Side-chain changes in a minibinder against a gammaproteobacterial DNA-binding domain-containing protein

The target, a DNA-binding domain-containing protein from Gammaproteobacteria, possibly one domain of a longer chain: MSGPSLRDSQLAMAGYLRDPAATPPPRGVEQRRLDIYQRLVYNNIEGFISKGFPVLRSLYGDDDWQQLVRGFIQAHRCSTPYFMEISQEFLQYLLQEYQLRDLDPPFMAELAHYEWVELALDVAEESPPPAVQVDDPLAAVPRLSPLAWLLSYRFPVHQIGPRNQPREEGEPTYLVVYRDREERVRFMELNAVTARLVELTRGNSEATGAGLLATLAAETRLESQSLQTFGSQLLARLLECGVLGVSGRPPCEQS

The starting design, a minibinder of 65 residues: MPFVFNEKDRKKLKKQLRKILSKGKMGFSEEILEELKKALKSDDEDSLLFLFAFTGALLEPEYLQ

Structure prediction before any mutation:
Amino acid sequence: MSGPSLRDSQLAMAGYLRDPAATPPPRGVEQRRLDIYQRLVYNNIEGFISKGFPVLRSLYGDDDWQQLVRGFIQAHRCSTPYFMEISQEFLQYLLQEYQLRDLDPPFMAELAHYEWVELALDVAEESPPPAVQVDDPLAAVPRLSPLAWLLSYRFPVHQIGPRNQPREEGEPTYLVVYRDREERVRFMELNAVTARLVELTRGNSEATGAGLLATLAAETRLESQSLQTFGSQLLARLLECGVLGVSGRPPCEQS
Amino acid sequence: MPFVFNEKDRKKLKKQLRKILSKGKMGFSEEILEELKKALKSDDEDSLLFLFAFTGALLEPEYLQ
């Protein structure tokens, strides 16, 4: 008859399988079996992390990657049992607990964040904004799509791969990552002024395109008339591709 | 010497697994799903030990009640 409860025994097993080198093995279980279970747990978790972060994975040799994933398993206590959410738990570990090694790329956390955003958008339940014919973007009330994320990075994470691994920061990289009306996750690189315009459309229910551009002109000290001309064309493109939608009711309802 | 599950613990362990599998979207690998389903239908101690190890290693303590 076991002295500990089933729950206590399960927690002891969990502790061992997460960190066998530091934890005594559970009594009554052959070491050969424990080795198998340790590998199955590792392989299952590693598989989801590699699938969720394929570009990051590609930058590491097998041993260095295993050490990274093992460290996650040993140190991080997940808030969820669902493996689909393990990517979010791994991201939190990299952002909040992990100390960079010399072999790690300086962009590690930003690249992981970018890859996670693509996954989060792919599974998001919201719908893209409906396509609406907009004759005058300056008179429309543009609003950022609920499926569009405005992001700022110190590294050009959208270009990073095995053959492009910048070691130093450059000019800020501004991206909008969004799911389009065909349900594909896409990105668009923005300059700083465009990124600020897109930010001003977040939650916008009242300001016209002209109003937002006037605000932008005041903030950036850019000449207002020139910004209105360029901004009208930019707003039209962002509305057309689905990064922005139009606030308010459909025209037929507002007649 | 061998770790052996009493009948009460066997039932509780299988109930835990059924609850987990019923929620869907666990994202388990096909290999893991096959072993879990085998363990659920079996009185085999090796399969139950695998289930015990897997549920203990990957689940929040609240799923172990």
């Amino acid at each position: 008859m076991s002295g500990p409860s089933l729950r206590d025994s399960q927690l002891a097993m969990a502790g061992y399988l997460r960190d066998p080198a530091a934890t005594p093995p559970p009594r009554g279980v052959e070491q050969r079996r424990l080795d198998i279970y340790q590998r199955l747990v590792y392989n299952n978790i590693e598989g989801f992390i590699s699938k969720g972060f394929p570009v990051l994975r590609s930058l590491y040799g097998d041993d260095d990657w295993q050490q990274l994933v093992r460290g996650f398993i040993q140190a991080h206590r997940c808030s969820t049992p669902y493996f689909m959410e393990i990517s979010q738990e791994f991201l939190q570990y990299l952002l909040q607990e992990y100390q960079l090694r010399d072999l790690d790329p300086p962009f590690m956390a930003e690249l992981a964040h970018y890859e996670w955003v693509e996954l989060a958008l792919d599974v998001a339940e919201e719908s893209p904004p409906p396509a609406v014919q907009v004759d005058d973007p300056l008179a429309a009330v543009p609003r950022l799509s609920p499926l569009a994320w405005l992001l700022s990075y110190r590294f050009p994470v959208h270009q990073i791969g095995p053959r492009n691994q910048p070691r130093e920061e450059g000019e800020p990289t501004y991206l909008v990552v969004y799911r389009d009306r065909e349900e594909r996750v896409r990105f668009m690189e923005l300059n700083a002024v465009t990124a600020r315009l897109v930010e001003l459309t977040r939650g916008n229910s009242e300001a016209t395109g002209a109003g937002l551009l006037a605000t932008l002109a005041a903030e950036t000290r850019l000449e207002s008339q020139s910004l209105q001309t360029f901004g009208s064309q930019l707003l039209a493109r962002l509305l057309e591709c689905g990064v922005l939608g139009v606030s308010g009711r459909p025209p037929c309802e507002q007649s | 010497m061998p770790f052996v599950f009493n009948e009460k613990d066997r039932k509780k362990l299988k109930k835990q697994l059924r609850k987990i599998l019923s929620k869907g979207k666990m994202g388990f690998s096909e290999e893991i799903l096959e072993e879990l389903k085998k363990a659920l239908k079996s009185d085999d101690e090796d399969s139950l030990l695998f289930l015990f190890a897997f549920t203990g290693a990957l689940l929040e303590p609240e799923y172990l009640q």

The site on the target combines a largely nonpolar helical surface, including L6, M13, A14, L17, Y37, L40 and V41, with two loops, P26 to V29 and R77 to E85. Polar target residues such as Q10, R18, R33 and N44 offer hydrogen bonds and charge. The binder lays its third helix across this site, flanked by its other helices and loops. Both the structures and the effects on binding described here come from computation, with no experiment behind them. The starting design is the initial running best.

The first variant combines L58V and P61I. L58, in the binder's third helix, rests on target I45 and F83, while P61, in the following loop, grazes target R7 and L11. Predicted affinity is about the same. The variant has no reliably modelled position on the target, so the effect of the shorter valine cannot be traced. Neither change is kept.

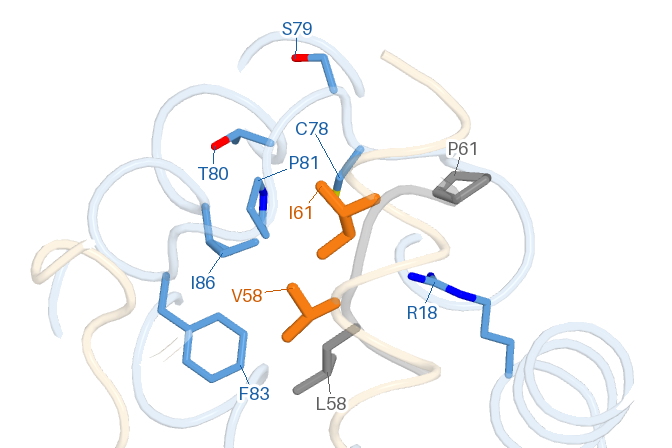
L58V and P61I, laid onto the earlier design's pose near target R18, P81 and F83, with old side chains gray, new ones orange and target residues blue. Dashes in these pictures mark polar contacts in a single prediction; the text goes by what most predictions agree on, which may be fewer bonds.

K23I replaces a lysine in the binder's first helix that lies against target Y82. This leaves predicted affinity essentially where it was. Isoleucine offers a nonpolar surface without the charge, but its placement is uncertain, and the starting design stays.

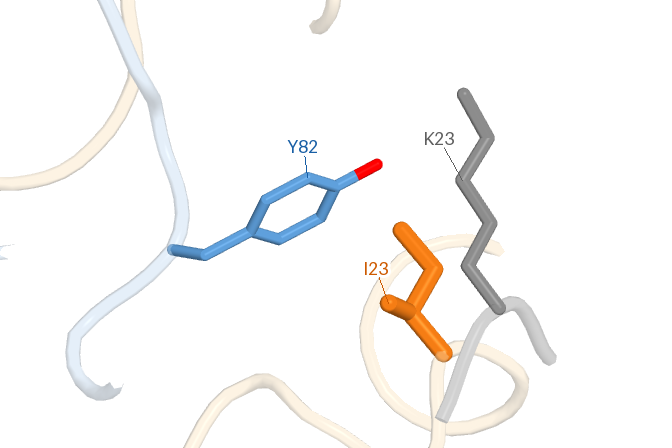
K23I beside target Y82.

P2L alters a proline near the binder's N-terminus that only brushes target G28. Predicted affinity is lower. No dependable pose emerges, and so light an original contact does not explain the loss.

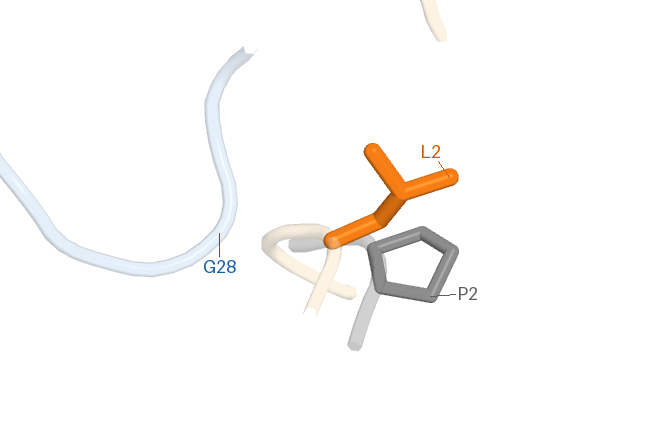
P2L beside target G28.

S29D and A53L come together. Binder loop residue S29 hydrogen-bonds to target N44 through backbone and side chain, and A53, in the third helix, sits against target M13 and Y37. The pair has lower predicted affinity and an uncertain binding mode. Leucine may crowd a space suited to a methyl group, or aspartate may disturb the bonding to N44; the two cannot be separated.

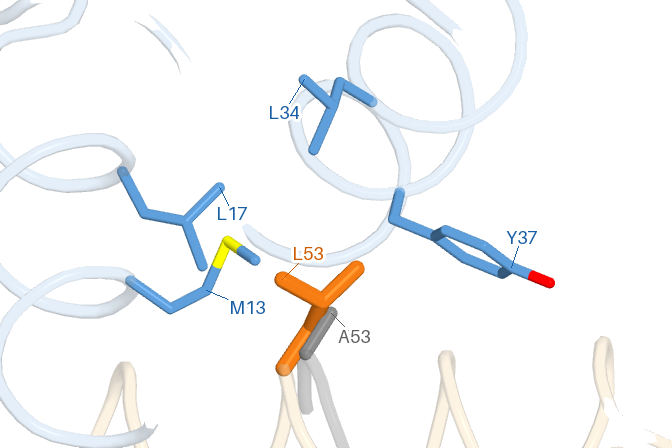
A53L among target M13, L17, L34 and Y37.

F50P removes a ring in the binder's third helix that covers target Y37 and L40. Predicted affinity hardly moves, and the change is dropped. Proline would ordinarily cost both packing and a helical hydrogen bond, and without a trustworthy pose the indifference goes unexplained.

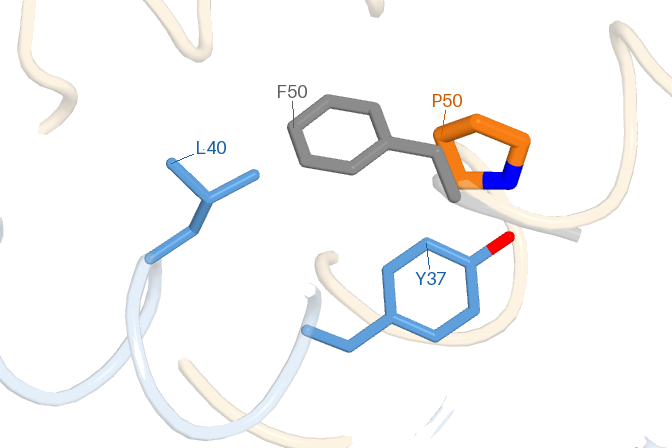
F50P next to target Y37 and L40.

The next variant pairs F28P with A53I. Binder F28 leans from its loop onto target F83, and A53 faces target M13 and Y37. Here predicted affinity is lower, and the complex is poorly defined. Both variants that enlarge A53 lose ground, which is consistent with a tight space. Each carries a second change, however, and losing the F28 ring could account for this result.

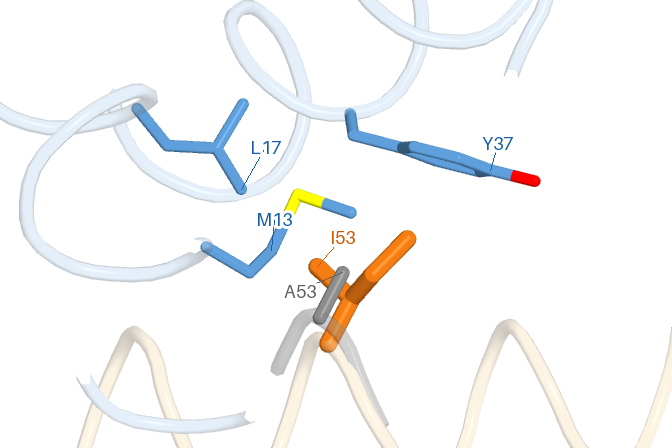
A53I among target M13, L17 and Y37.

D46S takes away an aspartate in the binder's third helix that packs against target R33 and forms a salt bridge with it. There is no appreciable difference in predicted affinity, and D46 stays. An exposed salt bridge may be worth little because water competes for both charges, though no firm pose supports that reading.

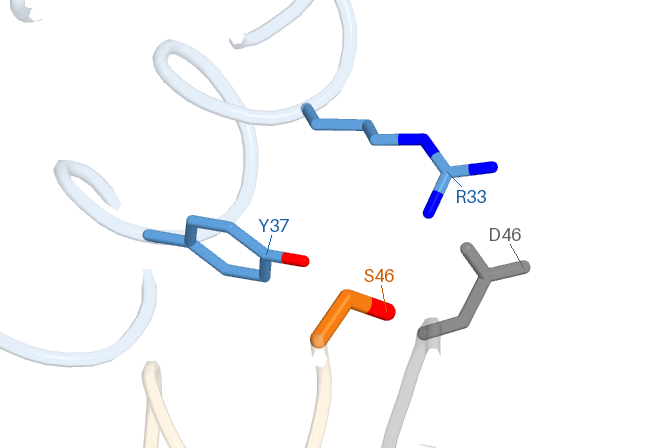
D46S, laid onto the earlier design's pose, near target R33 and Y37.

G24R and L49M change a binder loop glycine with no lasting target contact and a third-helix leucine that touches target V29 and Y37. Predicted affinity is level with the running best. R24 finds no steady partner, and M49 retains Y37 but leaves V29. Elsewhere, binder E60 packs on target C78 and hydrogen-bonds to its backbone. Gains and losses may cancel, and neither change is carried forward.

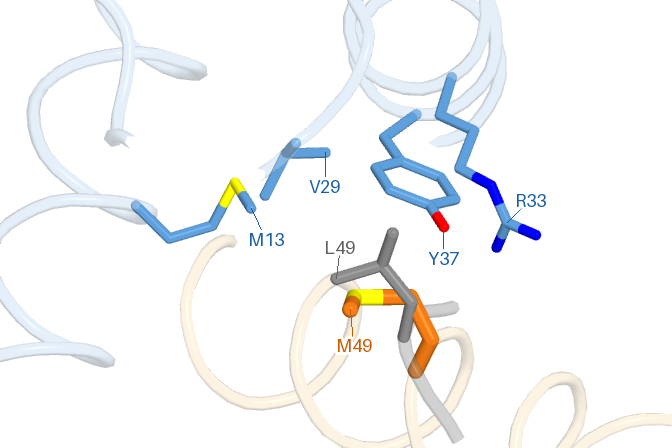
L49M among target M13, V29, R33 and Y37.

K12A and L13A trim neighbors in the binder's first helix. K12 lies against target L6, and L13 lightly meets target L6 and Q10. With both shortened, predicted affinity is lower. The variant cannot be placed with confidence. Lost cover over L6 or looser packing within the binder could be responsible, and neither change can be singled out.

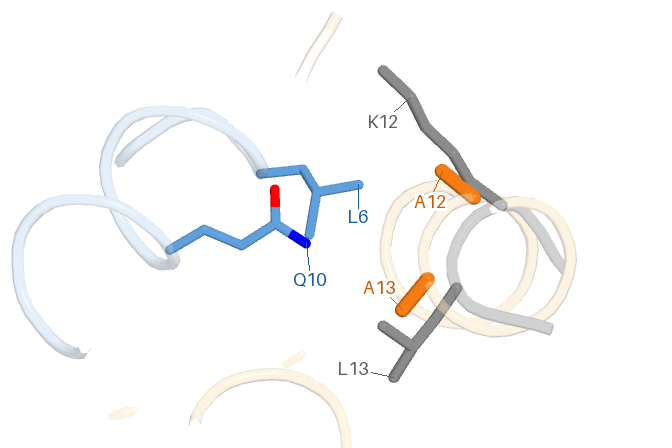
K12A and L13A near target L6 and Q10.

P2S returns to the binder proline that skims target G28. Predicted affinity is about unchanged, the pose is unresolved, and the starting design remains the running best. Since serine is tolerated and leucine is not, the position may dislike a large nonpolar group more than it needs proline.

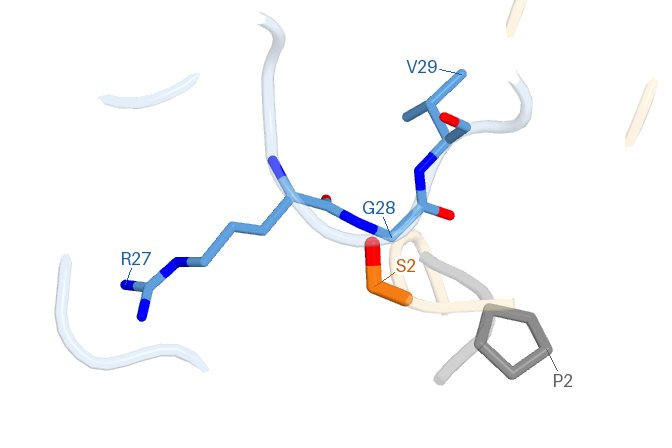
P2S, laid onto the earlier design's pose, near target R27, G28 and V29.

K25R exchanges a binder loop lysine at the fringe of target M84 for another long, positive side chain. The two designs are comparable in predicted affinity, so lysine stays. No reliable new contacts can be assigned, but little effect is reasonable for a conservative change at the rim.

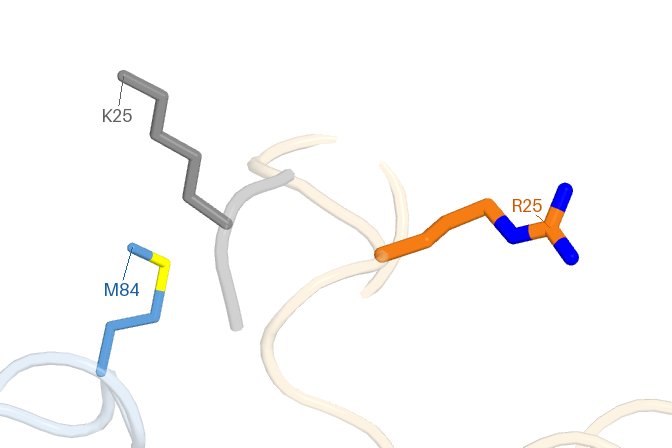
K25R beside target M84.

A57L enlarges an alanine in the binder's third helix that touches target L17 and V41 and hydrogen-bonds through its backbone to target R18. Predicted affinity is higher, and the variant becomes the running best. Leucine preserves those contacts and adds packing on target A14 and R18, probably filling nonpolar space that alanine leaves open. Elsewhere, binder F3 reaches target L6, E31 meets target L40, and D44 forms a salt bridge with target R33. The binder also gives up the hydrogen bonds from F3 to target G28 and from Q16 to target Q10, along with the K12 contact on target L6.

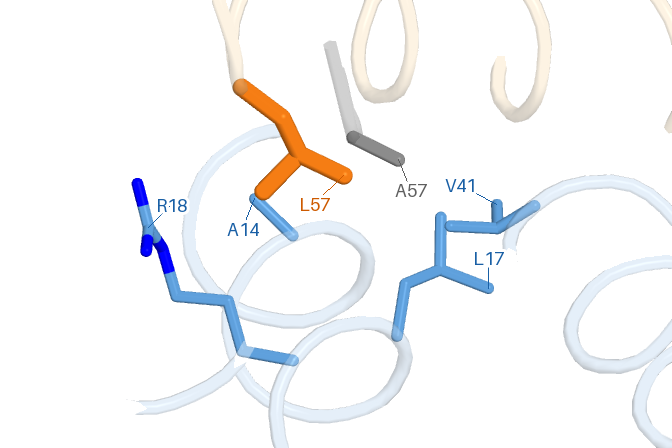
A57L among target A14, L17, R18 and V41.

K23I and G27N are then made on the design carrying L57. In that design, binder K23 has no steady target contact, and loop residue G27 makes a backbone hydrogen bond to target N44. The result is a higher predicted affinity, and both changes join the running best. The binder shifts on the target. N27 keeps the bond to N44, packs on target F48 and I86, and adds a backbone-to-backbone hydrogen bond with target F83, while I23 just reaches target M84. Binder K12 and L13 settle on target L6, F3 moves from L6 to target V29, and the D44 salt bridge disappears. The new contacts, and the earlier neutrality of K23I, point toward asparagine as the main contributor, but G27N is not tested alone.

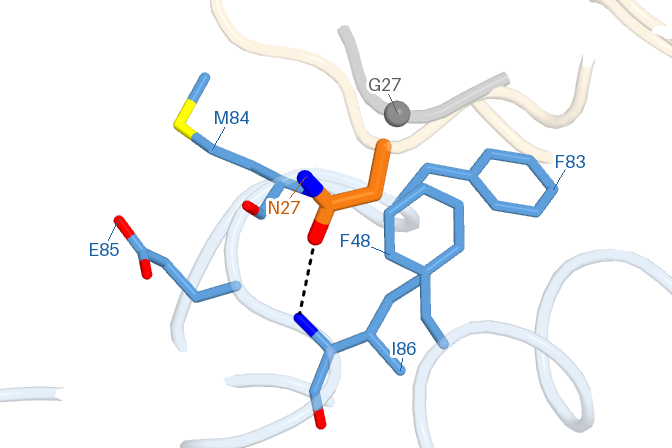
G27N among target F48, F83, M84 and I86.

L58F puts a ring in place of the binder leucine that by now lies on target Y82 and F83. Predicted affinity is higher again, and F58 is carried forward. Its partners are the same, so the likely benefit is the fit of a broad, flat side chain against aromatic neighbors. Adjustments elsewhere may contribute: binder F3 gains target R27 and G28, and I23 packs more fully on target M84, although M26 leaves target F83 and L57 leaves target V41.

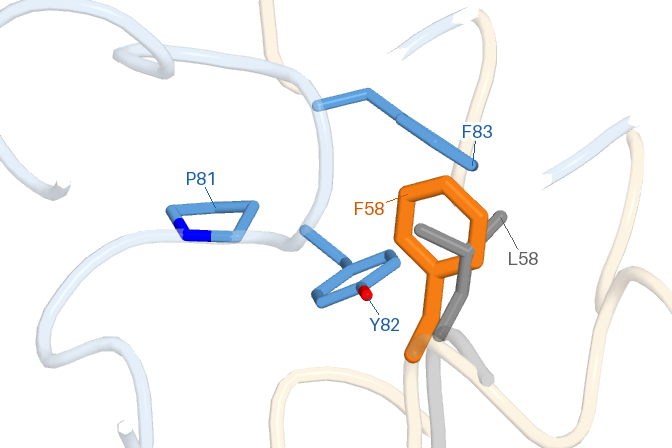
L58F against target P81, Y82 and F83.

N27I swaps the binder's amide for a branched hydrocarbon of similar size. In the running best, N27 packs on target F48, bonds through its backbone to target N44 and F83, and uses its side chain to hydrogen-bond to the backbone of target F83 and M84. Predicted affinity is far lower. I27 touches only M84, and all of those hydrogen bonds vanish. The binder shifts and its F3 leaves target R27, G28 and V29; new contacts, including the returning salt bridge between binder D44 and target R33, do not compensate. The target loop's exposed backbone probably needs a polar partner, which isoleucine cannot supply.

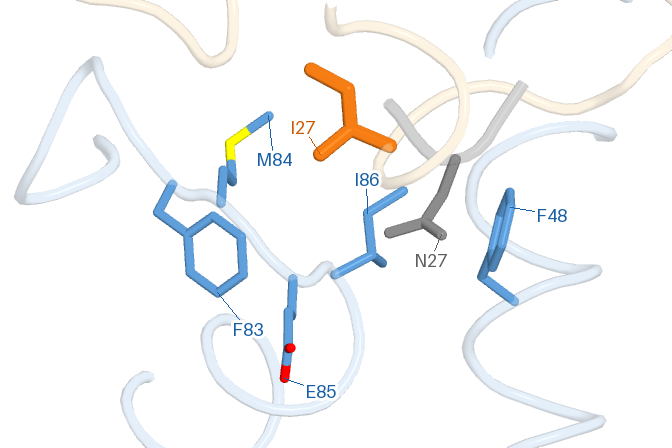
N27I among target F48, F83, M84 and I86.

Another variant combines P2A with N27I. Binder P2 at this stage grazes target S9, and N27 has the same contact with target F48 and hydrogen bonds to target N44, F83 and M84. This pair has much lower predicted affinity than the running best. In a shifted pose, A2 brushes target G28, and I27 packs on F48 without any hydrogen bond. The binder also loses the bond from Q16 to target Q10 and the packing of I23 on target M84. N27I alone gives a similarly large loss, so it is the likely cause.

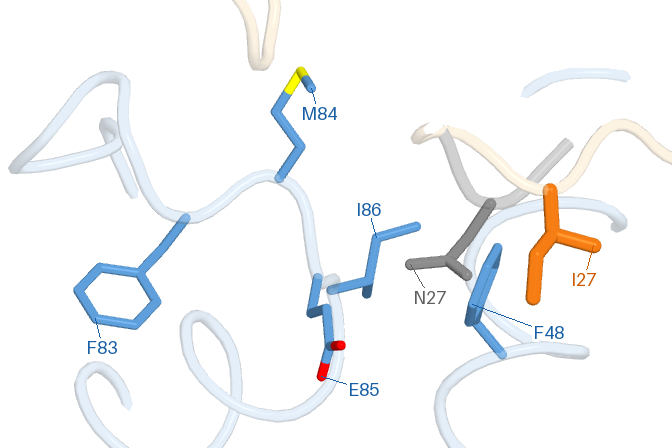
N27I, from the variant that also carries P2A, near target F48, F83, M84 and I86.

The best design overall carries K23I, G27N, A57L and L58F. Its predicted affinity is far higher than that of the start, and its interface is modelled with confidence.

Its sequence: MPFVFNEKDRKKLKKQLRKILSIGKMNFSEEILEELKKALKSDDEDSLLFLFAFTGLFLEPEYLQ

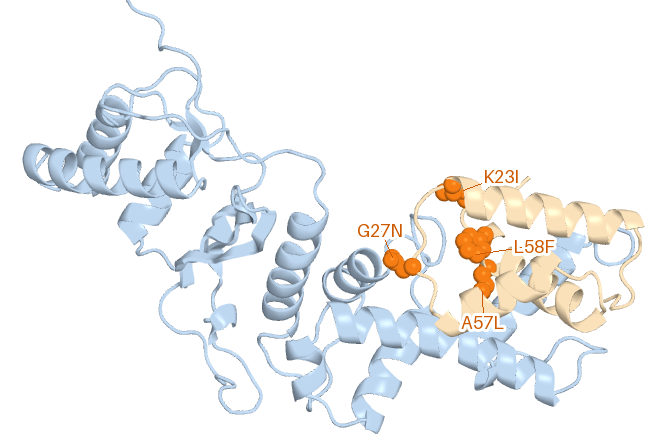
The final complex, with the target pale blue, the binder pale orange and the side chains that differ from the start as orange spheres.

The predictions favor a binder that meets this target with nonpolar packing from the third helix and hydrogen bonds from the loop after the first. Binder position 57 favors leucine, which finally lies against target A14, Y82 and F83, and position 58 favors an aromatic ring against Y82 and F83. Position 27 favors asparagine, whose amide can pair with the backbone of target F83 and M84. Around them, binder S29 bonds to target N44, F28 covers target F83, and F52 spans target L6, S9, Q10 and M13, although their individual worth is untested.

The clearest thing to avoid is isoleucine at binder position 27, where nonpolar contact appears unable to replace hydrogen bonds. Leucine at position 2 is also disfavored. On weaker evidence from paired changes, the predictions favor keeping position 53 small and retaining the long side chains at 12 and 13 over target L6. Single changes to the charged binder residues at 23, 25 and 46 make little predicted difference in the starting design.